Researcher: The binder covers a largely helical surface on a nucleotidyltransferase domain-containing protein from the Terrabacteria group.

The target sequence is MAVEQLPHEVWDIIDRIRVGYDPQRIIVFGSYARGTERSGSDLDLLVVKDTTARWADRVREVSRLVTPRRLPMDIIVKTPDEIEEALRERELFVRQIIEEGIVAYEREPASA

The starting nanobody, numbered sequentially along its chain, is EVQLVESGGGLVQAGGSLRLSCVASGILVRDNVLAWYRQPPGNERDWVATINGDETAYADSVKGRFTVSRDNAKNTLYLQMNSLEPEDTATYYCWDGENDIWGQGTLVTVSS

This is the structural model for those sequences.
């Protein structure tokens, strides 16, 4: 239900990142995830990608895929290990994203 | 040096079809994230479609009408455009997402 409520322009952004960046997950959080977005609200995205790239390079690569920006957005890119570590250390920000966010895309595990 | 050269644009009646080509050099089409964008007259560049390996994504406005594909032997990216509408009138650009390189564009005009 919550996934189907995201606007079509958000789904265009998700599809561009899914295909172009090939991440493990894309999570929408913040006002868009709560359904409380207003005109001018940022689209908040957590992109989970298993990568050795530096933080700035990750964000740059994803940002190119969604240019021009039709919506203001904030993009965070973390690795699965960074997520696990944040949860072990009880980081409230990451915990809140995981608990309240909408998983808009998740890569299927390999089938046997 | 990466170069992308588009061709195949022209004047077509509404309901018609065109196939655009983007010949690449300096990269292999099979190995790169590639996309089509378009810029309607007086407007910003809009995303049309992305291809990466076997995965494709399309903007809502073109789903079911446009198909992105490639011919690896000719190192060429294609955009097959069917059921064209006047709103599809734009300069169409090929984009290499990994090097952030654009072609020169090819103009498509759809008359009513």
């Amino acid at each position: 239900m919550a996934v189907e409520q995201l606007p079509h322009e958000v789904w265009d952004i998700i599809d561009r990142i899914r295909v172009g960046y090939d991440p493990q997950r894309i999570i929408v959080f913040g006002s868009y995830a709560r359904g409380t977005e207003r005109s001018g609200s940022d689209l908040d995205l957590l992109v989970v990608k298993d990568t050795t790239a530096r933080w700035a390079d990750r964000v740059r690569e994803v940002s190119r895929l969604v240019t021009p920006r039709r919506l203001p957005m904030d993009i965070i890119v973390k690795t699965p290990d960074e997520i696990e570590e944040a949860l072990r250390e009880r980081e409230l920000f990451v915990r809140q994203i995981i608990e309240e966010g909408i998983v808009a895309y998740e890569r299927e595990p390999a089938s046997a | 040096e990466v170069q992308l050269v588009e061709s195949g644009g022209g004047l077509v009646q509404a309901g018609g079809s065109l196939r655009l080509s983007c010949v690449a050099s300096g990269i292999l089409v099979r190995d790169n994230v590639l996309a089509w964008y378009r810029q309607p007259p007086g407007n910003e560049r809009d995303w049309v479609a992305t291809i990466n390996g076997d995965e494709t994504a399309y903007a809502d406005s073109v789903k079911g009408r446009f198909t992105v594909s490639r011919d690896n032997a000719k190192n060429t990216l294609y955009l097959q455009m069917n059921s064209l509408e006047p709103e599809d009138t734009a300069t169409y650009y090929c984009w290499d997402g990994e090097n952030d390189i654009w072609g020169q564009g090819t103009l498509v005009t759809v008359s009513s």

How do they meet?

Modeller: Every structure and outcome here is a computed prediction, untested by experiment. The binder's CDR2 gathers around target Val19, with CDR1 against Gly20, while CDR3 rests on target Arg64 and Leu65. In the binder's framework, Tyr37 hydrogen-bonds to target Arg16 and the Thr67 backbone, Asp46 forms a salt bridge with Arg70, and Trp47 lies against Asp12 and Arg16. Each design is compared with the incumbent, the best so far.

Researcher: How does T56Q+W95E change binding?

Modeller: It is predicted to erode binding severely. Binder Thr56 in CDR2 only grazes target Arg18 and Val19, whereas Trp95 in CDR3 lies against Arg64 and Leu65. The mutant has no reliable placement. Losing the broad aromatic surface is a plausible cause, but the mutations aren't separated.

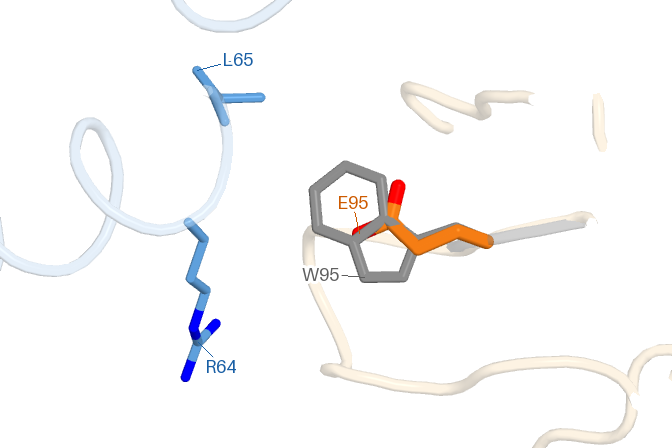
W95E laid onto the starting pose near target Arg64 and Leu65, with the old side chain gray, the new one orange and target residues blue. Dashes in these pictures mark polar contacts in a single prediction; the text goes by what most predictions agree on, which may be fewer bonds.

Researcher: What is your verdict on T50Y+W95Y: a help, a hindrance or neither?

Modeller: A major hindrance, by prediction. Binder Thr50 in CDR2 sits against target Val19, where tyrosine may be too large, and Tyr95 offers Arg64 and Leu65 a smaller ring than tryptophan. Either could explain why no convincing complex emerges.

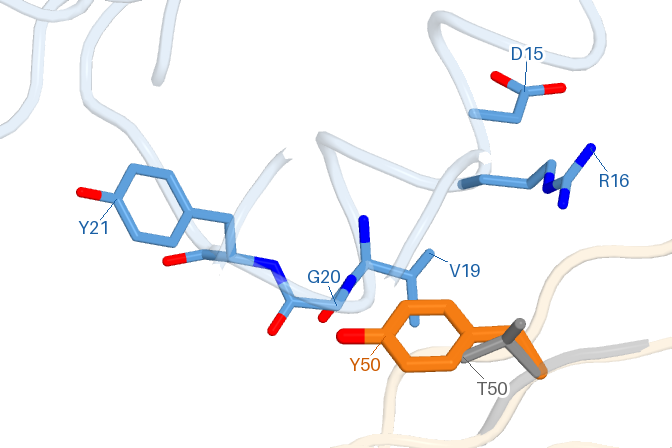
T50Y laid onto the starting pose near target Arg16, Val19 and Gly20.

Researcher: How does D100Y affect the favourability of binding?

Modeller: The computed favourability goes down. Binder Asp100 in CDR3 lies against target Arg64, and with tyrosine the pose becomes uncertain. I infer that a small, negative side chain suits that positive neighbour better than a bulky ring.

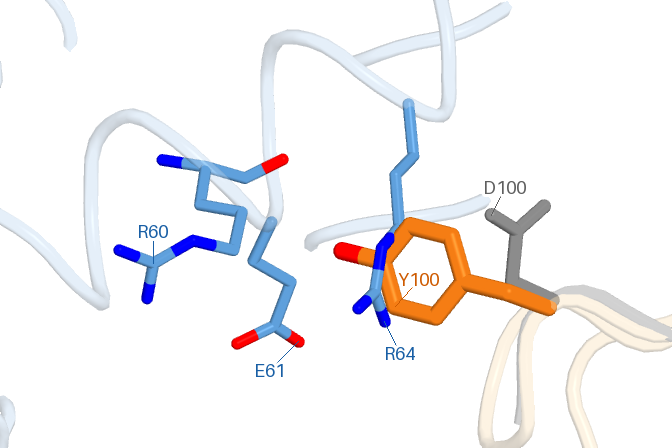
D100Y laid onto the starting pose near target Arg60, Glu61 and Arg64.

Researcher: Does A57W+D100L hold the target more firmly than the incumbent does?

Modeller: No, the prediction is far less firmly. Binder Ala57 in CDR2 nestles against target Asp15 and Val19, where tryptophan may not fit, and Leu100 removes the negative charge beside Arg64. With both changed and no trustworthy pose, I can't divide the blame.

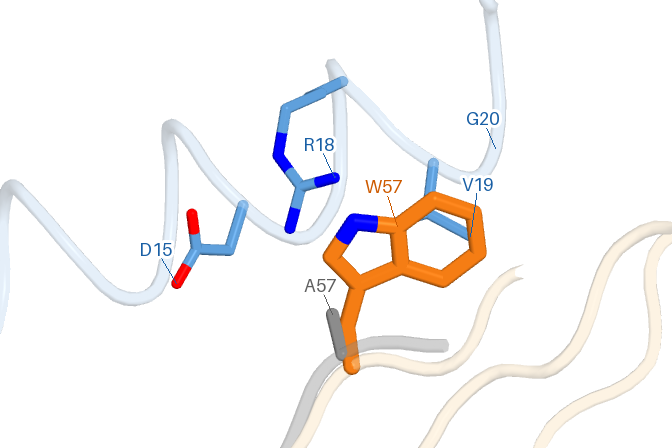
A57W laid onto the starting pose near target Asp15, Arg18 and Val19.

Researcher: Will the target be bound less tightly after L28N?

Modeller: No, more tightly in the prediction, so this becomes the incumbent. Binder position 28 is in CDR1, and neither the greasy leucine nor the polar asparagine keeps a lasting contact with the target. The contacts don't explain the gain.

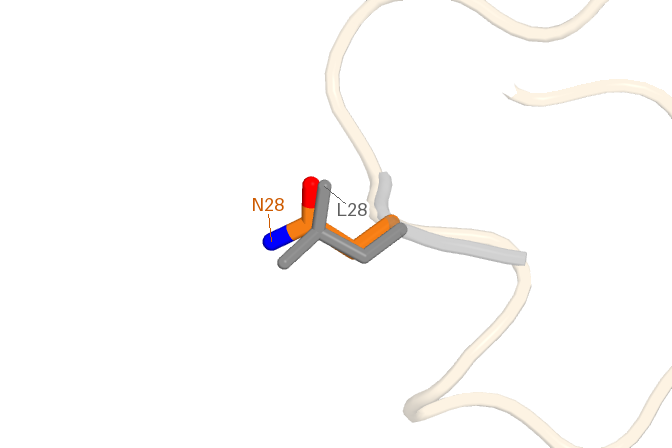
L28N, with no target residue close enough to be drawn.

Researcher: What does E55W+Y58F do to binding?

Modeller: It erodes predicted binding. In CDR2, binder Glu55 forms a salt bridge with target Arg18 and leans on Val19, while tryptophan merely brushes both. Phe58 loses Tyr58's faint contact with target Asp12, and binder Asp60 comes close to that same negative residue. The lost bridge and the like charges could both contribute.

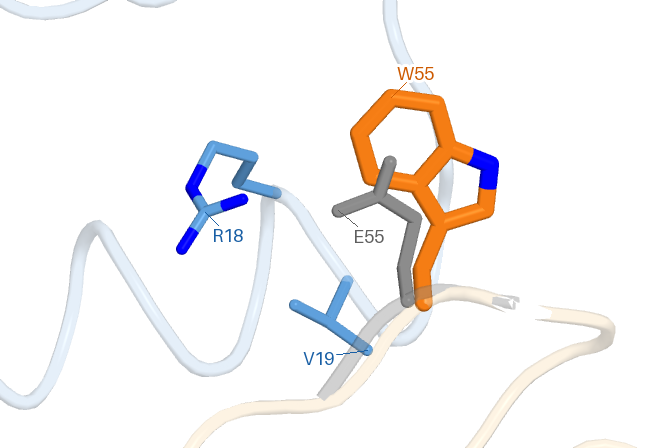
E55W beside target Arg18 and Val19.

Researcher: Is V33N+A59Y a help, a hindrance or neither?

Modeller: A large predicted hindrance. Binder Val33 in CDR1 covers target Gly20, and Ala59 in CDR2 just reaches Asp12. The mutant's placement is unresolved. Asparagine may be a poor substitute for that nonpolar cover, or tyrosine may crowd the edge of the interface.

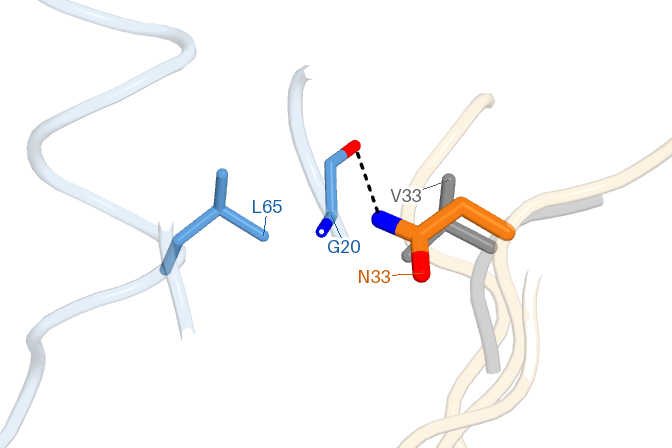
V33N beside target Gly20 and Leu65.

Researcher: Does binding become more or less favourable with G97I?

Modeller: Much less favourable, as modelled. Binder Gly97 in CDR3 hydrogen-bonds through its backbone to target Arg64. Isoleucine adds bulk and restricts the backbone, but this design yields no dependable pose, so the contacts can't show what goes amiss.

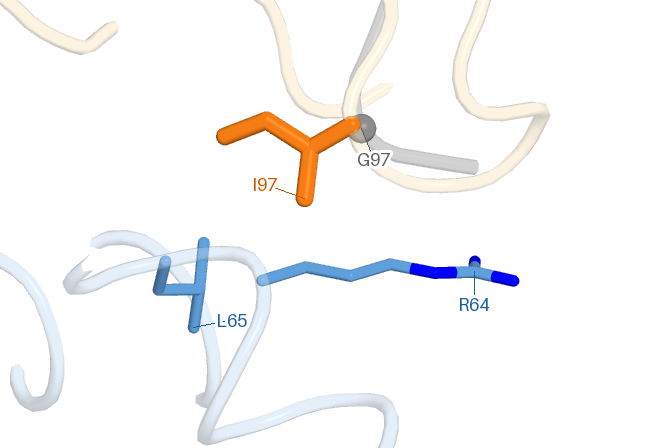
G97I laid onto the incumbent's pose near target Arg64 and Leu65.

Researcher: Does T50E leave the target bound more firmly?

Modeller: No, it is expected to be held far less firmly, and the complex is poorly defined. Binder Thr50 touches target Val19, a nonpolar side chain that offers a carboxylate no partner. Glutamate's length and charge probably suit this spot badly.

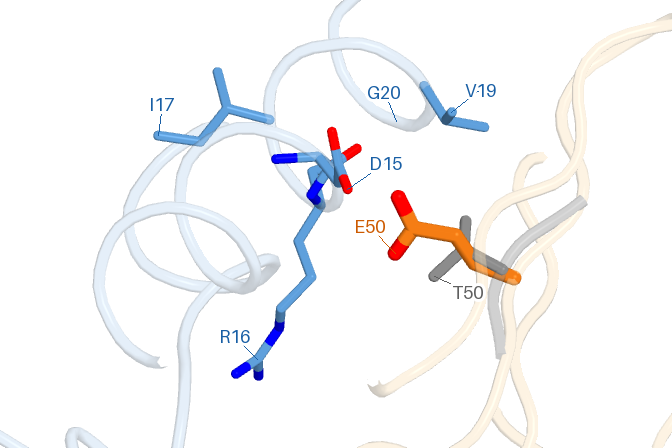
T50E laid onto the incumbent's pose near target Asp15, Arg16, Val19 and Gly20.

Researcher: Does A59N loosen the hold on the target?

Modeller: Yes, greatly, according to the prediction. Binder Ala59 makes only glancing contact with target Asp12, yet asparagine leaves no credible pose. So light a contact doesn't explain the loss, though this position may need to stay small.

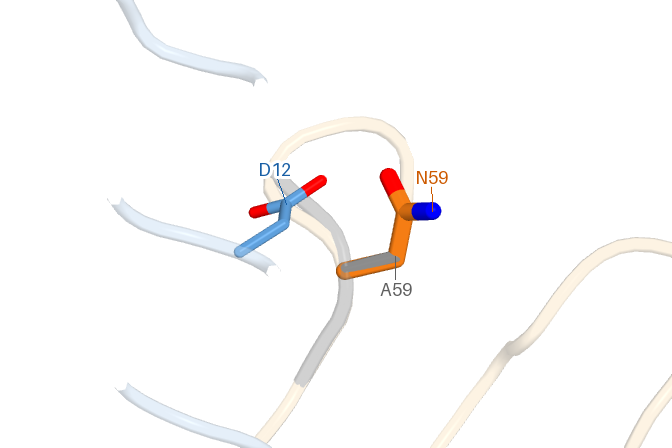
A59N laid onto the incumbent's pose near target Asp12.

Researcher: How does N52L+T56A alter binding?

Modeller: Modelled binding falls sharply, with no settled arrangement of the two proteins. Binder Asn52 in CDR2 both touches target Val19 and hydrogen-bonds to its backbone, a bond that leucine's side chain cannot make. That seems likelier to matter than Thr56's light contact with Arg18 and Val19, but neither mutation is isolated.

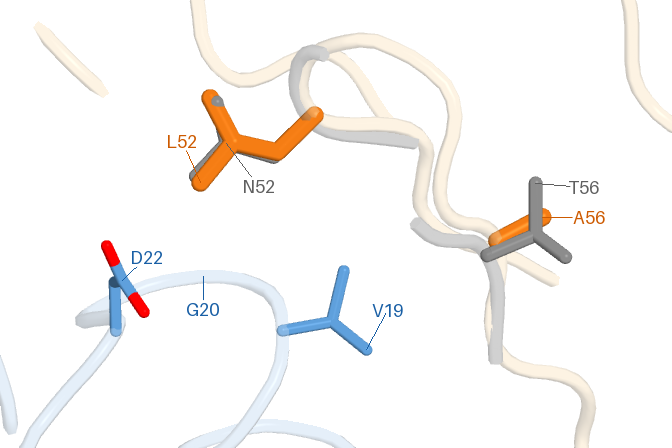
N52L+T56A laid onto the incumbent's pose near target Val19, Gly20 and Asp22.

Researcher: And your verdict on E55R?

Modeller: A predicted help, and the new incumbent. Binder position 55 gives up its salt bridge with target Arg18, but arginine still lies along Val19 and now reaches Asp22, in a target loop, forming a salt bridge there. With both charges available nearby, Asp22 appears to be the more rewarding partner.

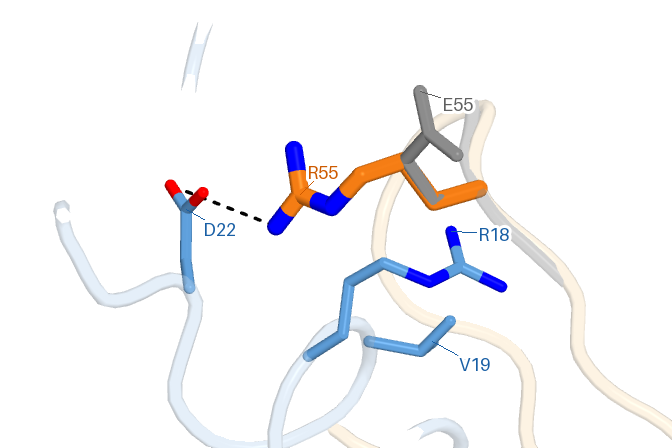
E55R beside target Arg18, Val19 and Asp22.

Researcher: How is the favourability of binding affected by R55K?

Modeller: It is essentially unaffected in the prediction, so Arg55 stays. The binder's lysine keeps the Val19 contact and the salt bridge to target Asp22, though it nestles less against Asp22. That suggests a long, positive side chain matters more than arginine's particular shape.

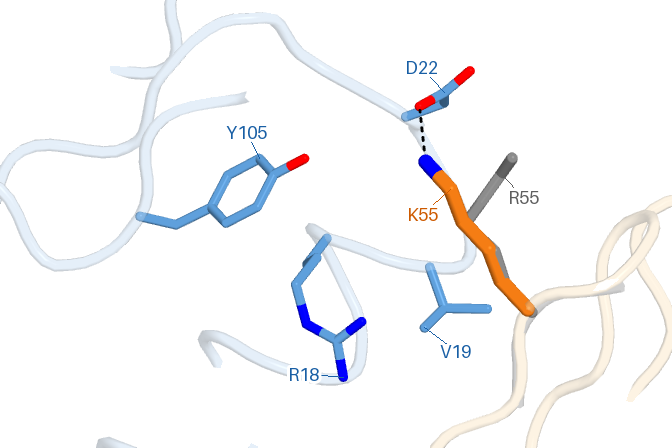
R55K beside target Arg18, Val19, Asp22 and Tyr105.

Researcher: Is the target held more firmly with R55Y+E98I?

Modeller: No, much less firmly, as computed. Tyrosine at binder position 55 cannot form the salt bridge with target Asp22, and isoleucine removes the charge of Glu98, a CDR3 residue that skims target Arg64. The pose is too uncertain to say which matters more.

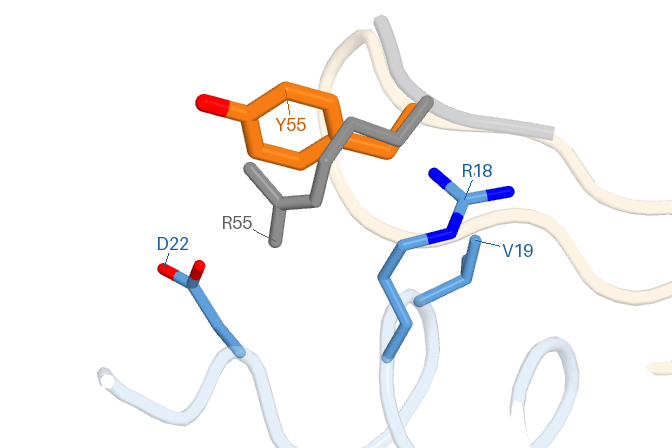
R55Y beside target Arg18, Val19 and Asp22.

Researcher: Will binding be less tight after R55H?

Modeller: Yes, it is predicted to be less tight. The binder's histidine still meets target Val19 but loses Asp22, salt bridge included. Histidine is shorter and mostly neutral, which supports the inference that reach and positive charge give arginine and lysine their advantage.

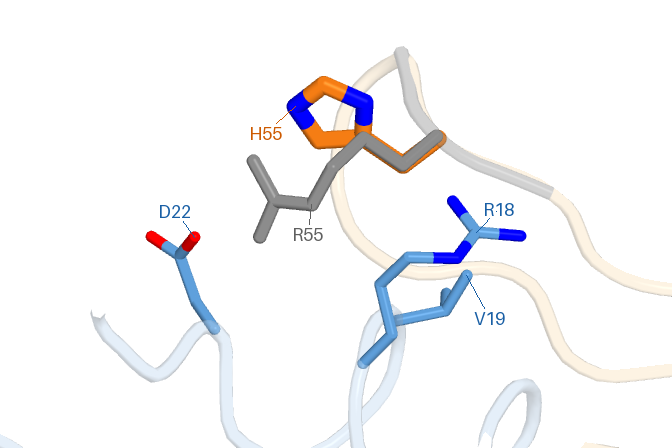
R55H beside target Arg18, Val19 and Asp22.

Researcher: How does A57V+G97I change binding?

Modeller: It boosts predicted binding, and both mutations join the incumbent. Binder Val57 keeps the contact with target Val19 but leaves Asp15. Ile97 retains the backbone hydrogen bond to target Arg64 and adds nonpolar contact with Arg64 and Leu65.

Other contacts shift too. Binder Tyr37 settles against target Thr67, Asn52 gains a hydrogen bond to the Gly20 backbone, and Asp60 trades its backbone hydrogen bond with Asp12 for a hydrogen bond to His8. Binder Trp47 leaves target Asp12, and Thr50 eases off Val19.

G97I alone is strongly unfavourable in the earlier background, so its effect seems to depend on context. Val57, Arg55 or both may let the binder sit in a way that accommodates it. Neither new mutation can take sole credit.

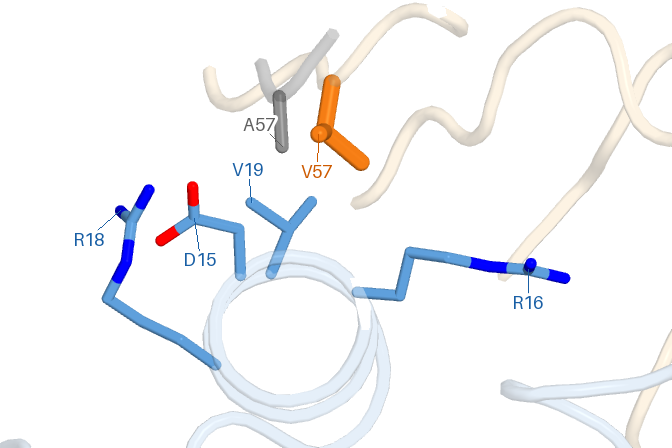
A57V beside target Asp15, Arg16, Arg18 and Val19.

Researcher: On this incumbent, is T50E a help or a hindrance?

Modeller: Again a severe predicted hindrance. Binder Thr50 now only skirts target Val19 and Gly20, yet glutamate still leaves the complex without a reliable pose. A longer, charged side chain seems unwelcome beside this uncharged patch even when threonine makes little contact.

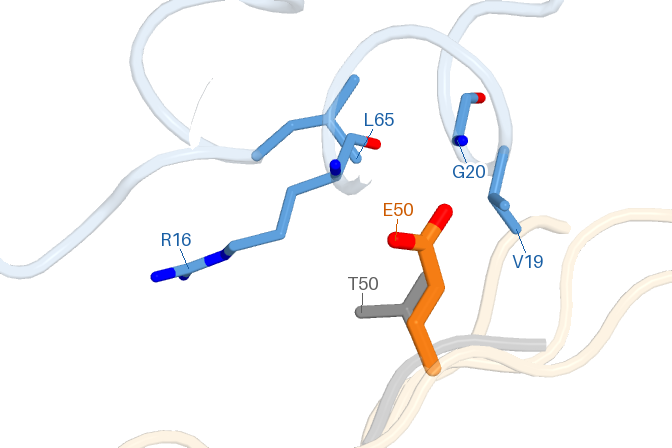
T50E laid onto the incumbent's pose near target Arg16, Val19, Gly20 and Leu65.

Researcher: What happens to the favourability of binding with R55Y+V57R?

Modeller: It drops steeply in the prediction, and no clear pose remains. Binder Arg55 touches target Val19, pairs with Asp22 and hydrogen-bonds to the Arg18 backbone, despite the like charge of Arg18. Tyrosine forfeits that salt bridge, while Arg57 puts a long, charged chain where valine meets target Val19. Either change could be responsible.

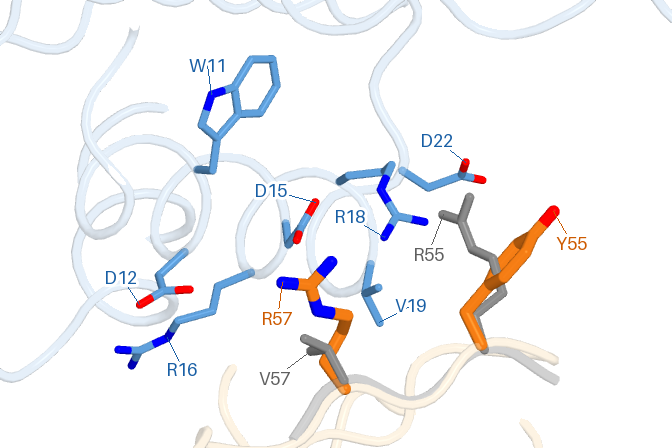
R55Y+V57R laid onto the incumbent's pose near target Asp15, Arg18, Val19 and Asp22.

Researcher: Which design comes out best overall?

Modeller: The one carrying L28N+E55R+A57V+G97I, which is predicted to bind far better than the start, with a confidently modelled interface.

Its sequence is EVQLVESGGGLVQAGGSLRLSCVASGINVRDNVLAWYRQPPGNERDWVATINGDRTVYADSVKGRFTVSRDNAKNTLYLQMNSLEPEDTATYYCWDIENDIWGQGTLVTVSS

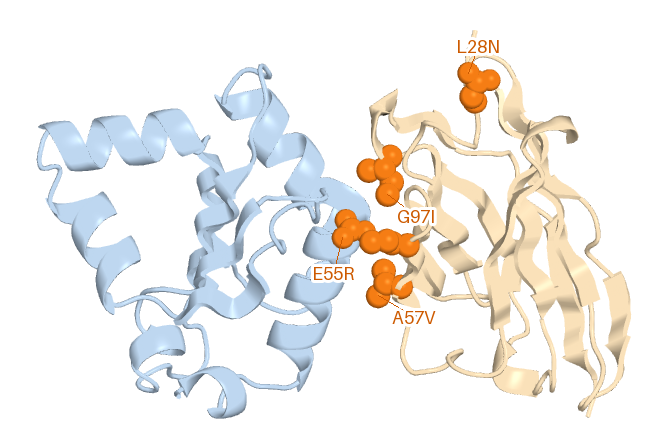
The whole final complex, with the target pale blue, the binder pale orange and side chains that differ from the start as orange spheres.

Researcher: So what does this target want from a binder?

Modeller: The predictions favour compact side chains around target Val19 and Gly20: binder Val33, Thr50 and Val57, with Asn52 hydrogen-bonding to the target backbone. At binder position 55 they favour arginine or lysine, reaching target Asp22.

Around target Arg64 and Leu65, they favour binder Trp95 for aromatic surface and Asp100 for negative charge, which forms a salt bridge with Arg64 in the final design. The backbones of Ile97 and Glu98 hydrogen-bond to Arg64, but isoleucine at 97 is favoured only alongside Val57 and Arg55. Asn28 is preferred without an evident reason. Framework Tyr37, Asp46, Trp47 and Asp60 supply contacts to target Arg16, Thr67, Arg70 and His8, though no mutation tests them.

The predictions argue against glutamate at binder position 50, asparagine at 59, histidine at 55 and tyrosine at 100. Less certainly, because the evidence comes from paired mutations, they discourage large side chains at 50 and 57, larger aromatics at 55, and replacing Val33, Asn52 or Trp95.